Shaping a minibinder for a DUF6699 domain-containing protein

The target is a DUF6699 domain-containing protein from Jaapia argillacea MUCL 33604.

Target sequence: MDWDVVCAPGEESIRIPSGKRGEWTHIAPHVLMEPATYPALPSMTILCNRLPWQIRITPLSSSHYRPNFVTLSDVVTTLYTTLRTPVSSAEFGSLPHAEQRYVSDAFTERWKSVGGGHREKEREKAKGIKRVDWFCGRTGFDGLDRMSGGGEKWVLRVGGGG

Starting binder sequence: SEELSEEEMEEAIEEAYSIIVSGLLDGRFGYREIERELRRSSPSLRRLLRRYPRERREVLRRLRRGEYLSRSDLREIFRRAR

Co-folded model of the target and the binder:
Amino acid sequence: MDWDVVCAPGEESIRIPSGKRGEWTHIAPHVLMEPATYPALPSMTILCNRLPWQIRITPLSSSHYRPNFVTLSDVVTTLYTTLRTPVSSAEFGSLPHAEQRYVSDAFTERWKSVGGGHREKEREKAKGIKRVDWFCGRTGFDGLDRMSGGGEKWVLRVGGGG
Amino acid sequence: SEELSEEEMEEAIEEAYSIIVSGLLDGRFGYREIERELRRSSPSLRRLLRRYPRERREVLRRLRRGEYLSRSDLREIFRRAR
Repeated sequence: MDWDVVCAPGEESIRIPSGKRGEWTHIAPHVLMEPATYPALPSMTILCNRLPWQIRITPLSSSHYRPNFVTLSDVVTTLYTTLRTPVSSAEFGSLPHAEQRYVSDAFTERWKSVGGGHREKEREKAKGIKRVDWFCGRTGFDGLDRMSGGGEKWVLRVGGGG
Repeated sequence: SEELSEEEMEEAIEEAYSIIVSGLLDGRFGYREIERELRRSSPSLRRLLRRYPRERREVLRRLRRGEYLSRSDLREIFRRAR
């Protein structure tokens, strides 16, 4: 799956393999409603070596039919929304000085890249550093690996990006 | 006998599809891992794959190319077998 985790997930931002090697097509919306895992699980806990925070994924509420398992939509939506959490001064200060610089540079590149005009960029700048900036600009989704013996725990990989 | 009921066929297709879709998030799953999971699946899916070897080879061929297969694709492939 090809998705930059700084982008809101959906048909426009998520691509899946097509019928030719190296070719991609936009994900159809109904595929996002499929179980994220085989077998389907009622919850997932995401760990990442670049993050000090765990990410808990449970089925998001639906108005009509409530699946009791985690869908692809639940995964990408929860990752996106959690990674947009503002970071406290204490959390940022806990980083080594070199890492503080890398995170600050990633934040700067991210708010400068916000679509729209100067006003939209200033709004993003004013919100400050978000958890996604811990990836230091390498925000391409690269997979989830299930942990051995972990049951519901997965390791997130990210890479690529600007 | 080896003949699958309509219900068993649909169960097998749903399971095959679930395995394929789960590979979208798991960067470890190449076509070999998907093929392995298809062979280690429920009795219904294993019977489907044994009963229809040409259709099994078509599914595996498309997966080796990195193709995503929808439910409709799977039903179309196995419709010819019925």

Nothing here was measured; all structures and binding effects are computational predictions.

Q: In the starting binder, Val21 rests on target Glu34, and Arg71 forms a salt bridge with it. Binder Leu25 sits among target Met1, Ala36, Leu72, Val75 and Phe141, with a backbone hydrogen bond to Leu144. Is V21R+L25F+R71H harmful or helpful to the complex?

A: Very harmful, by prediction, so the starting design stays. No reliable pose emerges, and the blame cannot be divided among the changes.

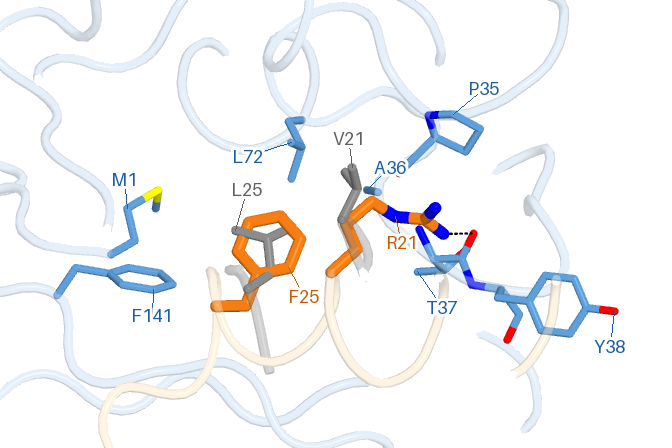
L25F and V21R near target Met1, Pro35, Leu72 and Phe141, with old side chains gray, new ones orange and target residues blue. In every panel, a dashed line is a polar contact in that particular model; the text goes by what most predictions agree on, which may be fewer bonds.

Q: Binder Val21 touches target Glu34, and Tyr68, in a binder loop, touches target Ile16. If we swap in V21R+Y68F, does the binder hold on any differently?

A: Yes, it is predicted to hold on better, and both changes are carried forward. Arg21 forms a salt bridge with target Glu34, hydrogen-bonds to the Pro35 backbone and reaches Val31 and Leu72. Phe68 covers target Ile16 and Pro17. Charge pairing, a better nonpolar match or both could explain the gain.

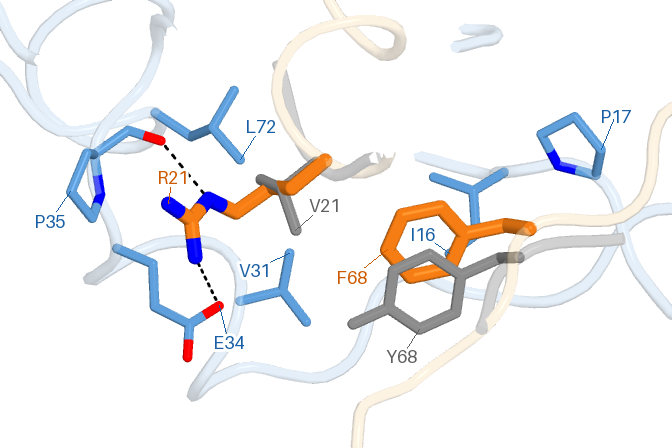
V21R and Y68F with target Ile16, Pro17, Glu34 and Pro35.

Q: Binder Leu24 lies against target Ile16 and shares a backbone hydrogen bond with Met1, while binder Arg71 pairs with target Glu34. Which way does binding move with L24A+R71M?

A: Sharply downward in the prediction, with no dependable pose. Alanine may leave a gap, and methionine cannot form the salt bridge.

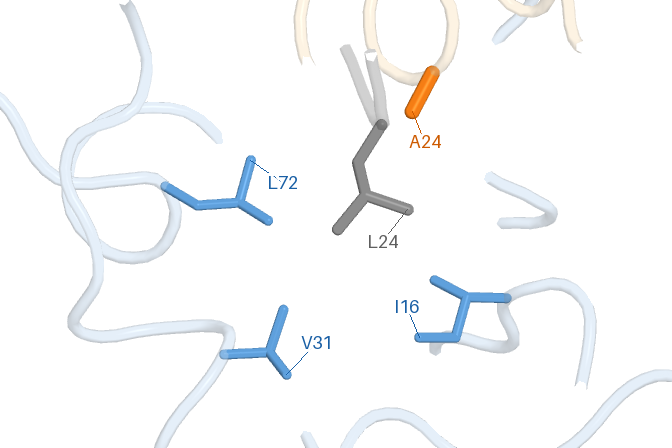
L24A beside target Ile16, Val31 and Leu72.

Q: Binder Leu24 meets target Met1 and Ile16, while Arg28 and Arg71 pair with target Asp145 and Glu34, respectively. Is L24I+R28F+R71L harmful or helpful?

A: Very harmful, as modelled. The binder cannot be placed with confidence, perhaps because both charge pairs are removed.

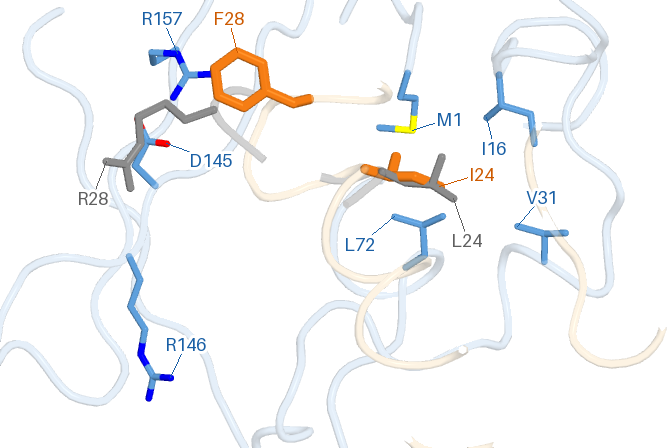
L24I and R28F with target Met1, Ile16 and Asp145.

Q: Binder Tyr17 hydrogen-bonds to target Glu34, Arg28 pairs with target Asp145, and Arg64 grazes target Arg21. Does Y17M+R28Y+R64K alter the binder's hold?

A: Yes, it loses much of its predicted hold. The pose is uncertain, so the loss of polar contacts is only a possible cause.

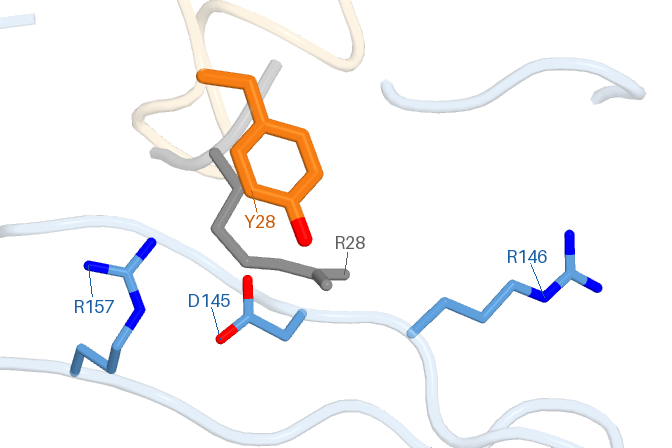
R28Y near target Asp145, Arg146 and Arg157.

Q: Binder Tyr17 and Arg21 make polar contacts with target Glu34, and Phe68 covers target Ile16 and Pro17. In which direction does Y17F+R21F+F68Y take binding?

A: Downward: predicted binding deteriorates greatly. Both new phenylalanines touch target Glu34 but offer it neither a hydrogen bond nor a positive charge, which probably costs affinity. Tyr68 trades target Pro17 for Val31.

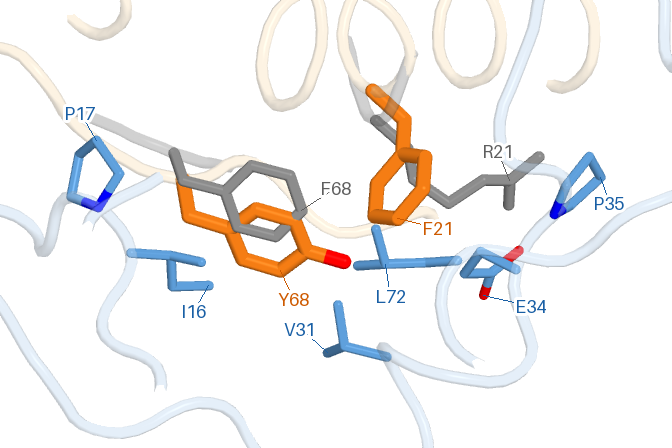
R21F and F68Y with target Ile16, Pro17, Val31 and Glu34.

Q: Binder Leu25 occupies the nonpolar pocket around target Leu72 and Phe141, and Glu67 touches target Gly19. Is L25F+E67F harmful or helpful?

A: Harmful, the prediction says. Phe25 adds target Val76 and Phe67 adds target Lys20 and Arg21, but binder Leu24 loses its backbone bond to target Met1, and binder Arg65 nears the like-charged target Arg21. Those costs may outweigh the extra packing.

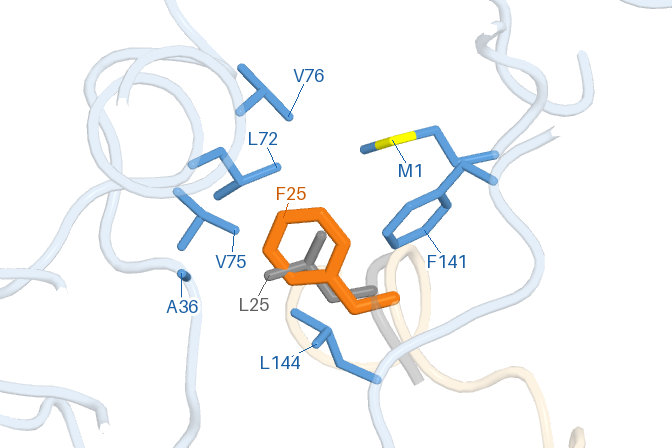
L25F among target Leu72, Val75, Val76 and Phe141.

Q: Binder Ser18 touches target Tyr38, Leu25 fills the pocket, and Arg71 pairs with target Glu34. With S18T+L25F+R71Y, does the binder hold on differently?

A: Yes, its computed hold is far weaker, and no trustworthy pose is found. Crowding the pocket while removing a salt bridge is a plausible cause.

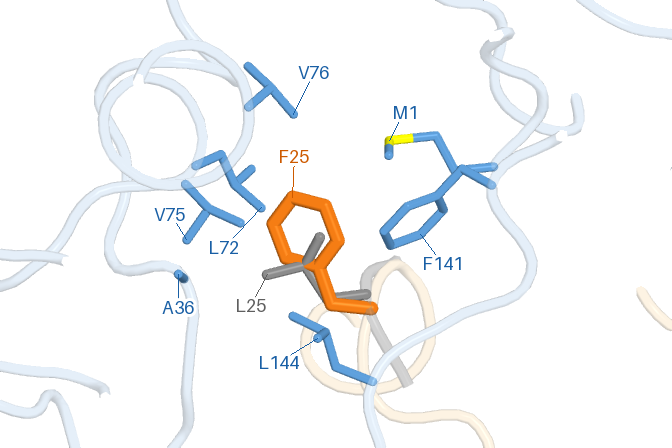
L25F with target Met1, Ala36, Phe141 and Leu144.

Q: Binder Glu15 hydrogen-bonds to target Tyr38, and Leu24 meets target Met1 and Ile16. Which way does E15K+L24F move binding?

A: Far downward, by prediction. Without a reliable pose, the contacts cannot tell us whether the reversed charge or the larger ring matters more.

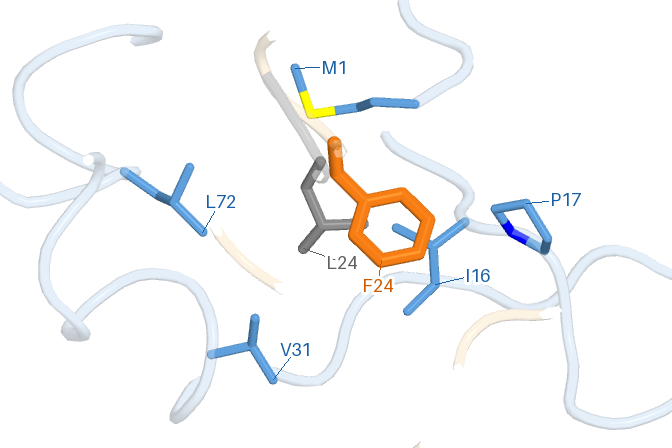
L24F near target Met1, Ile16 and Pro17.

Q: Binder Arg21 and Arg71 both form salt bridges with target Glu34. Is R21F+R71N harmful or helpful?

A: It is predicted to be very harmful, and the pose is unresolved. Target Glu34 is presumably left without a positive partner.

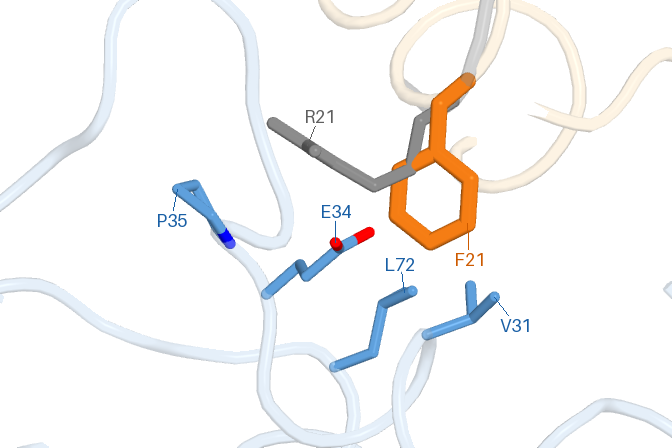
R21F, laid onto the earlier design's pose, with target Val31, Glu34, Pro35 and Leu72.

Q: Binder Arg21 pairs with target Glu34, Asp26 sits near the like-charged target Asp145, and Arg75 has no lasting contact. Does R21V+D26L+R75Y alter the hold?

A: Yes, the modelled hold improves, making this the best design so far, with Phe68 retained. Leu26 brushes target Gly143, Leu144 and Trp154, Val21 touches only target Glu34, and Tyr75 finds no steady partner. The salt bridges from binder positions 21 and 28 disappear, as does Tyr17's hydrogen bond. Relief of repulsion at position 26 may outweigh these losses, though this round does not isolate it.

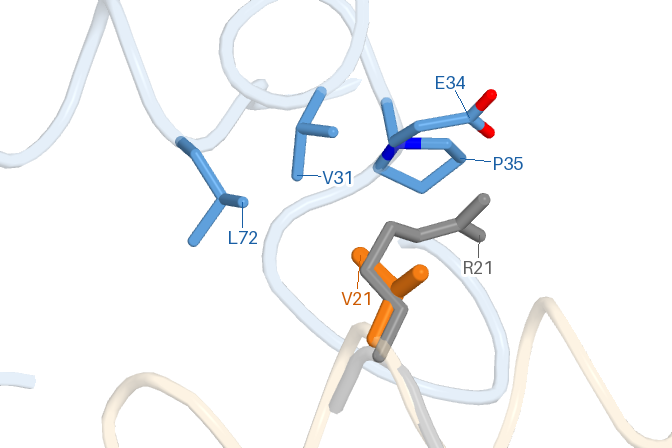
R21V with target Val31, Glu34, Pro35 and Leu72.

Q: Binder Tyr17 rests on target Glu34, and Leu26 skims target Gly143, Leu144 and Trp154. Which direction does binding take with Y17T+L26F?

A: Downward: predicted binding deteriorates. Thr17 still touches target Glu34, but Phe26 misses target Trp154, Ser22 leaves target Tyr38, and Leu25 leaves target Val75. The binder's first helix may sit less snugly.

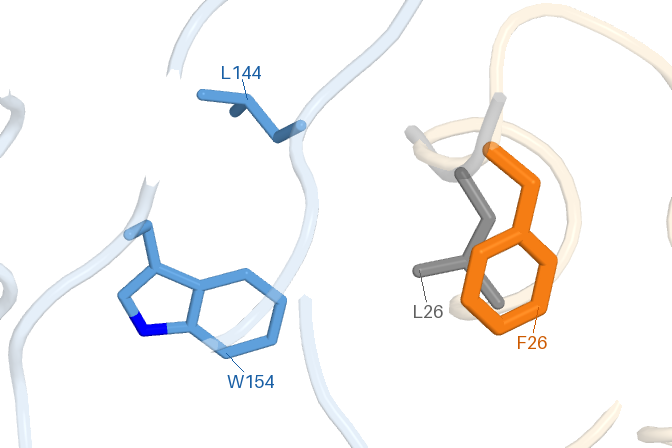
L26F beside target Leu144 and Trp154.

Q: Binder Glu15 hydrogen-bonds to target Tyr38, and Leu24 meets target Met1 and Ile16. Is E15D+L24F harmful or helpful?

A: Very harmful, as computed. Asp15 keeps its bond, but the pose shifts: Phe24 moves to target Pro17, and Leu25 loses target Ala36 and Val75. The ring seems a poor fit for leucine's place.

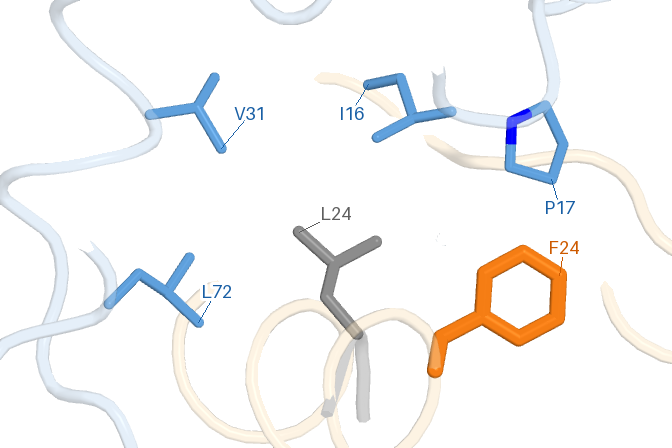
L24F with target Ile16, Pro17, Val31 and Leu72.

Q: Binder Leu26 lightly contacts the target around Leu144, Phe68 covers target Ile16 and Pro17, and Glu76 has no regular partner. Does L26S+F68Y+E76R change the hold?

A: Yes, it is expected to weaken. Ser26 gains a hydrogen bond to target Asp145, while Tyr68 loses target Pro17. Both binder positions may prefer nonpolar side chains.

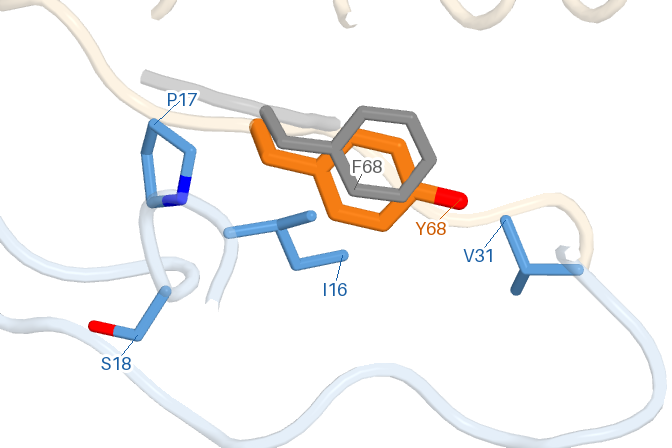
F68Y near target Ile16, Pro17, Ser18 and Val31.

Q: Binder Leu26 brushes target Gly143, Leu144 and Trp154, and Glu37 just reaches target Tyr38. Which way does L26F+E37Q move binding?

A: Neither way: predicted binding is about the same, and the changes are not kept. Both positions retain their light contacts, although Leu25 loses target Phe141. Phe26 seems tolerable, which points to Y17T as the likelier problem in Y17T+L26F.

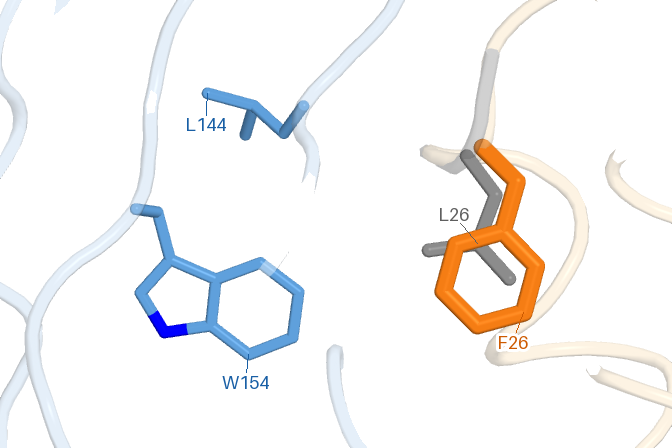
L26F with target Leu144 and Trp154.

Q: Binder Glu37 grazes target Tyr38, Arg39 makes no steady contact, and Phe68 lies on target Ile16 and Pro17. Is E37R+R39D+F68Y harmful or helpful?

A: Very harmful in the prediction, with no credible pose. The old contacts do not explain so large a loss.

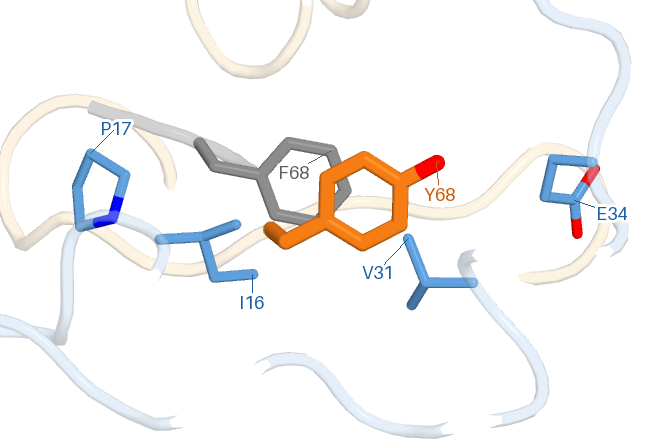
F68Y with target Ile16, Pro17, Val31 and Glu34.

Q: Binder Ile19 leans on target Tyr38, Leu25 fills the pocket, and Leu26 lies at its edge. If we swap in I19F+L25F+L26F, does the hold differ?

A: Yes, it is predicted to be far weaker. Phe19 stays on target Tyr38, but the pose shifts: Phe25 moves toward target Ile27 and Leu32, and Phe26 takes over the backbone bond to target Leu144. The added bulk probably displaces the helix, whose Ser22 loses target Thr37 and Tyr38.

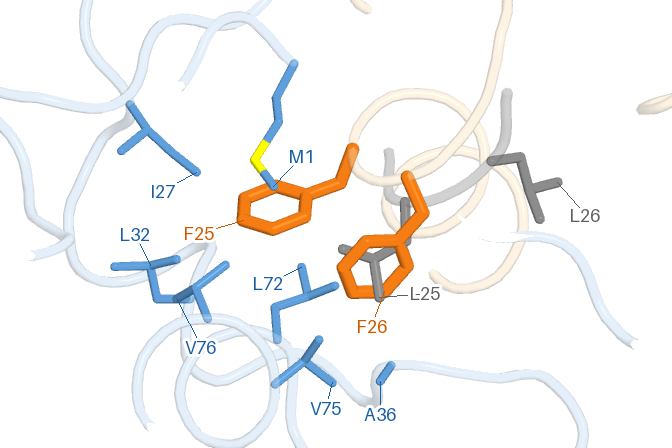
L25F and L26F among target Met1, Ile27, Leu32, Ala36 and Leu72.

Q: Binder Tyr17 touches target Glu34, and Leu24 meets target Met1 and Ile16. In which direction does Y17R+L24I take binding?

A: Steeply downward, as modelled. Arg17 gains a salt bridge to target Glu34, but Arg71 loses its own, suggesting competition. Ile24 touches only target Pro17, perhaps because a side chain branched so near the backbone fits poorly.

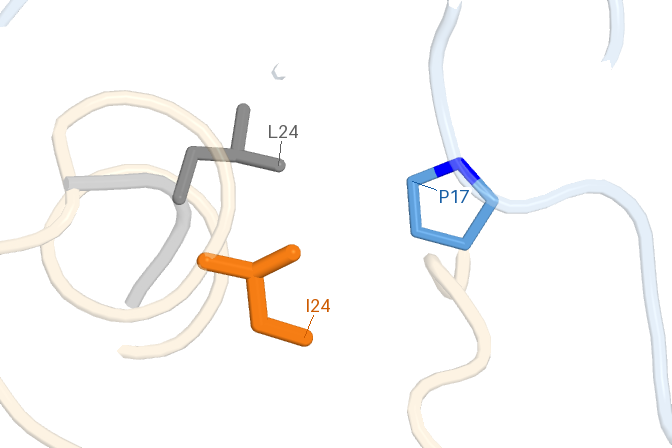
L24I beside target Pro17, with the old binder laid onto the new pose.

The best design overall comes from round 11. It differs from the start by D26L+Y68F+R75Y and is predicted to bind far better, with a confidently modelled interface.

Final binder sequence: SEELSEEEMEEAIEEAYSIIVSGLLLGRFGYREIERELRRSSPSLRRLLRRYPRERREVLRRLRRGEFLSRSDLYEIFRRAR

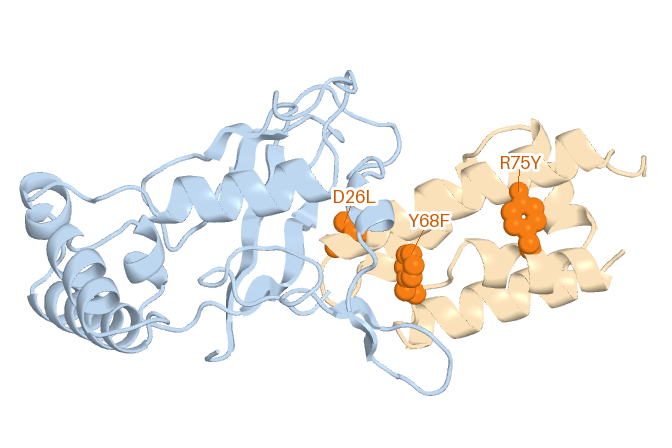
The final complex, with the target pale blue, the binder pale orange and the side chains changed by D26L+Y68F+R75Y as orange spheres.

What does this target want? Every round combines changes, so preferences at single positions are inferences. The predictions favor a first helix anchored by two leucines: Leu24 against target Ile16, and Leu25 in the pocket around target Leu72 and Phe141, with backbone bonds to target Met1 and Leu144. Along that helix, binder Glu15 offers target Tyr38 a hydrogen bond, while nonpolar Ile19 and small Ser22 lie against it.

They also favor meeting target Glu34 with the positive charge of binder Arg71 and the ring of Tyr17, while position 21 can be valine or arginine. In the binder's loops, they prefer phenylalanine at 68, over target Ile16 and Pro17, and a nonpolar residue at 26. Tyr75 has no evident interface role. The predictions argue against replacing Leu24 or Arg71, enlarging Leu25, restoring the hydroxyl at 68, or placing a negative charge beside target Asp145.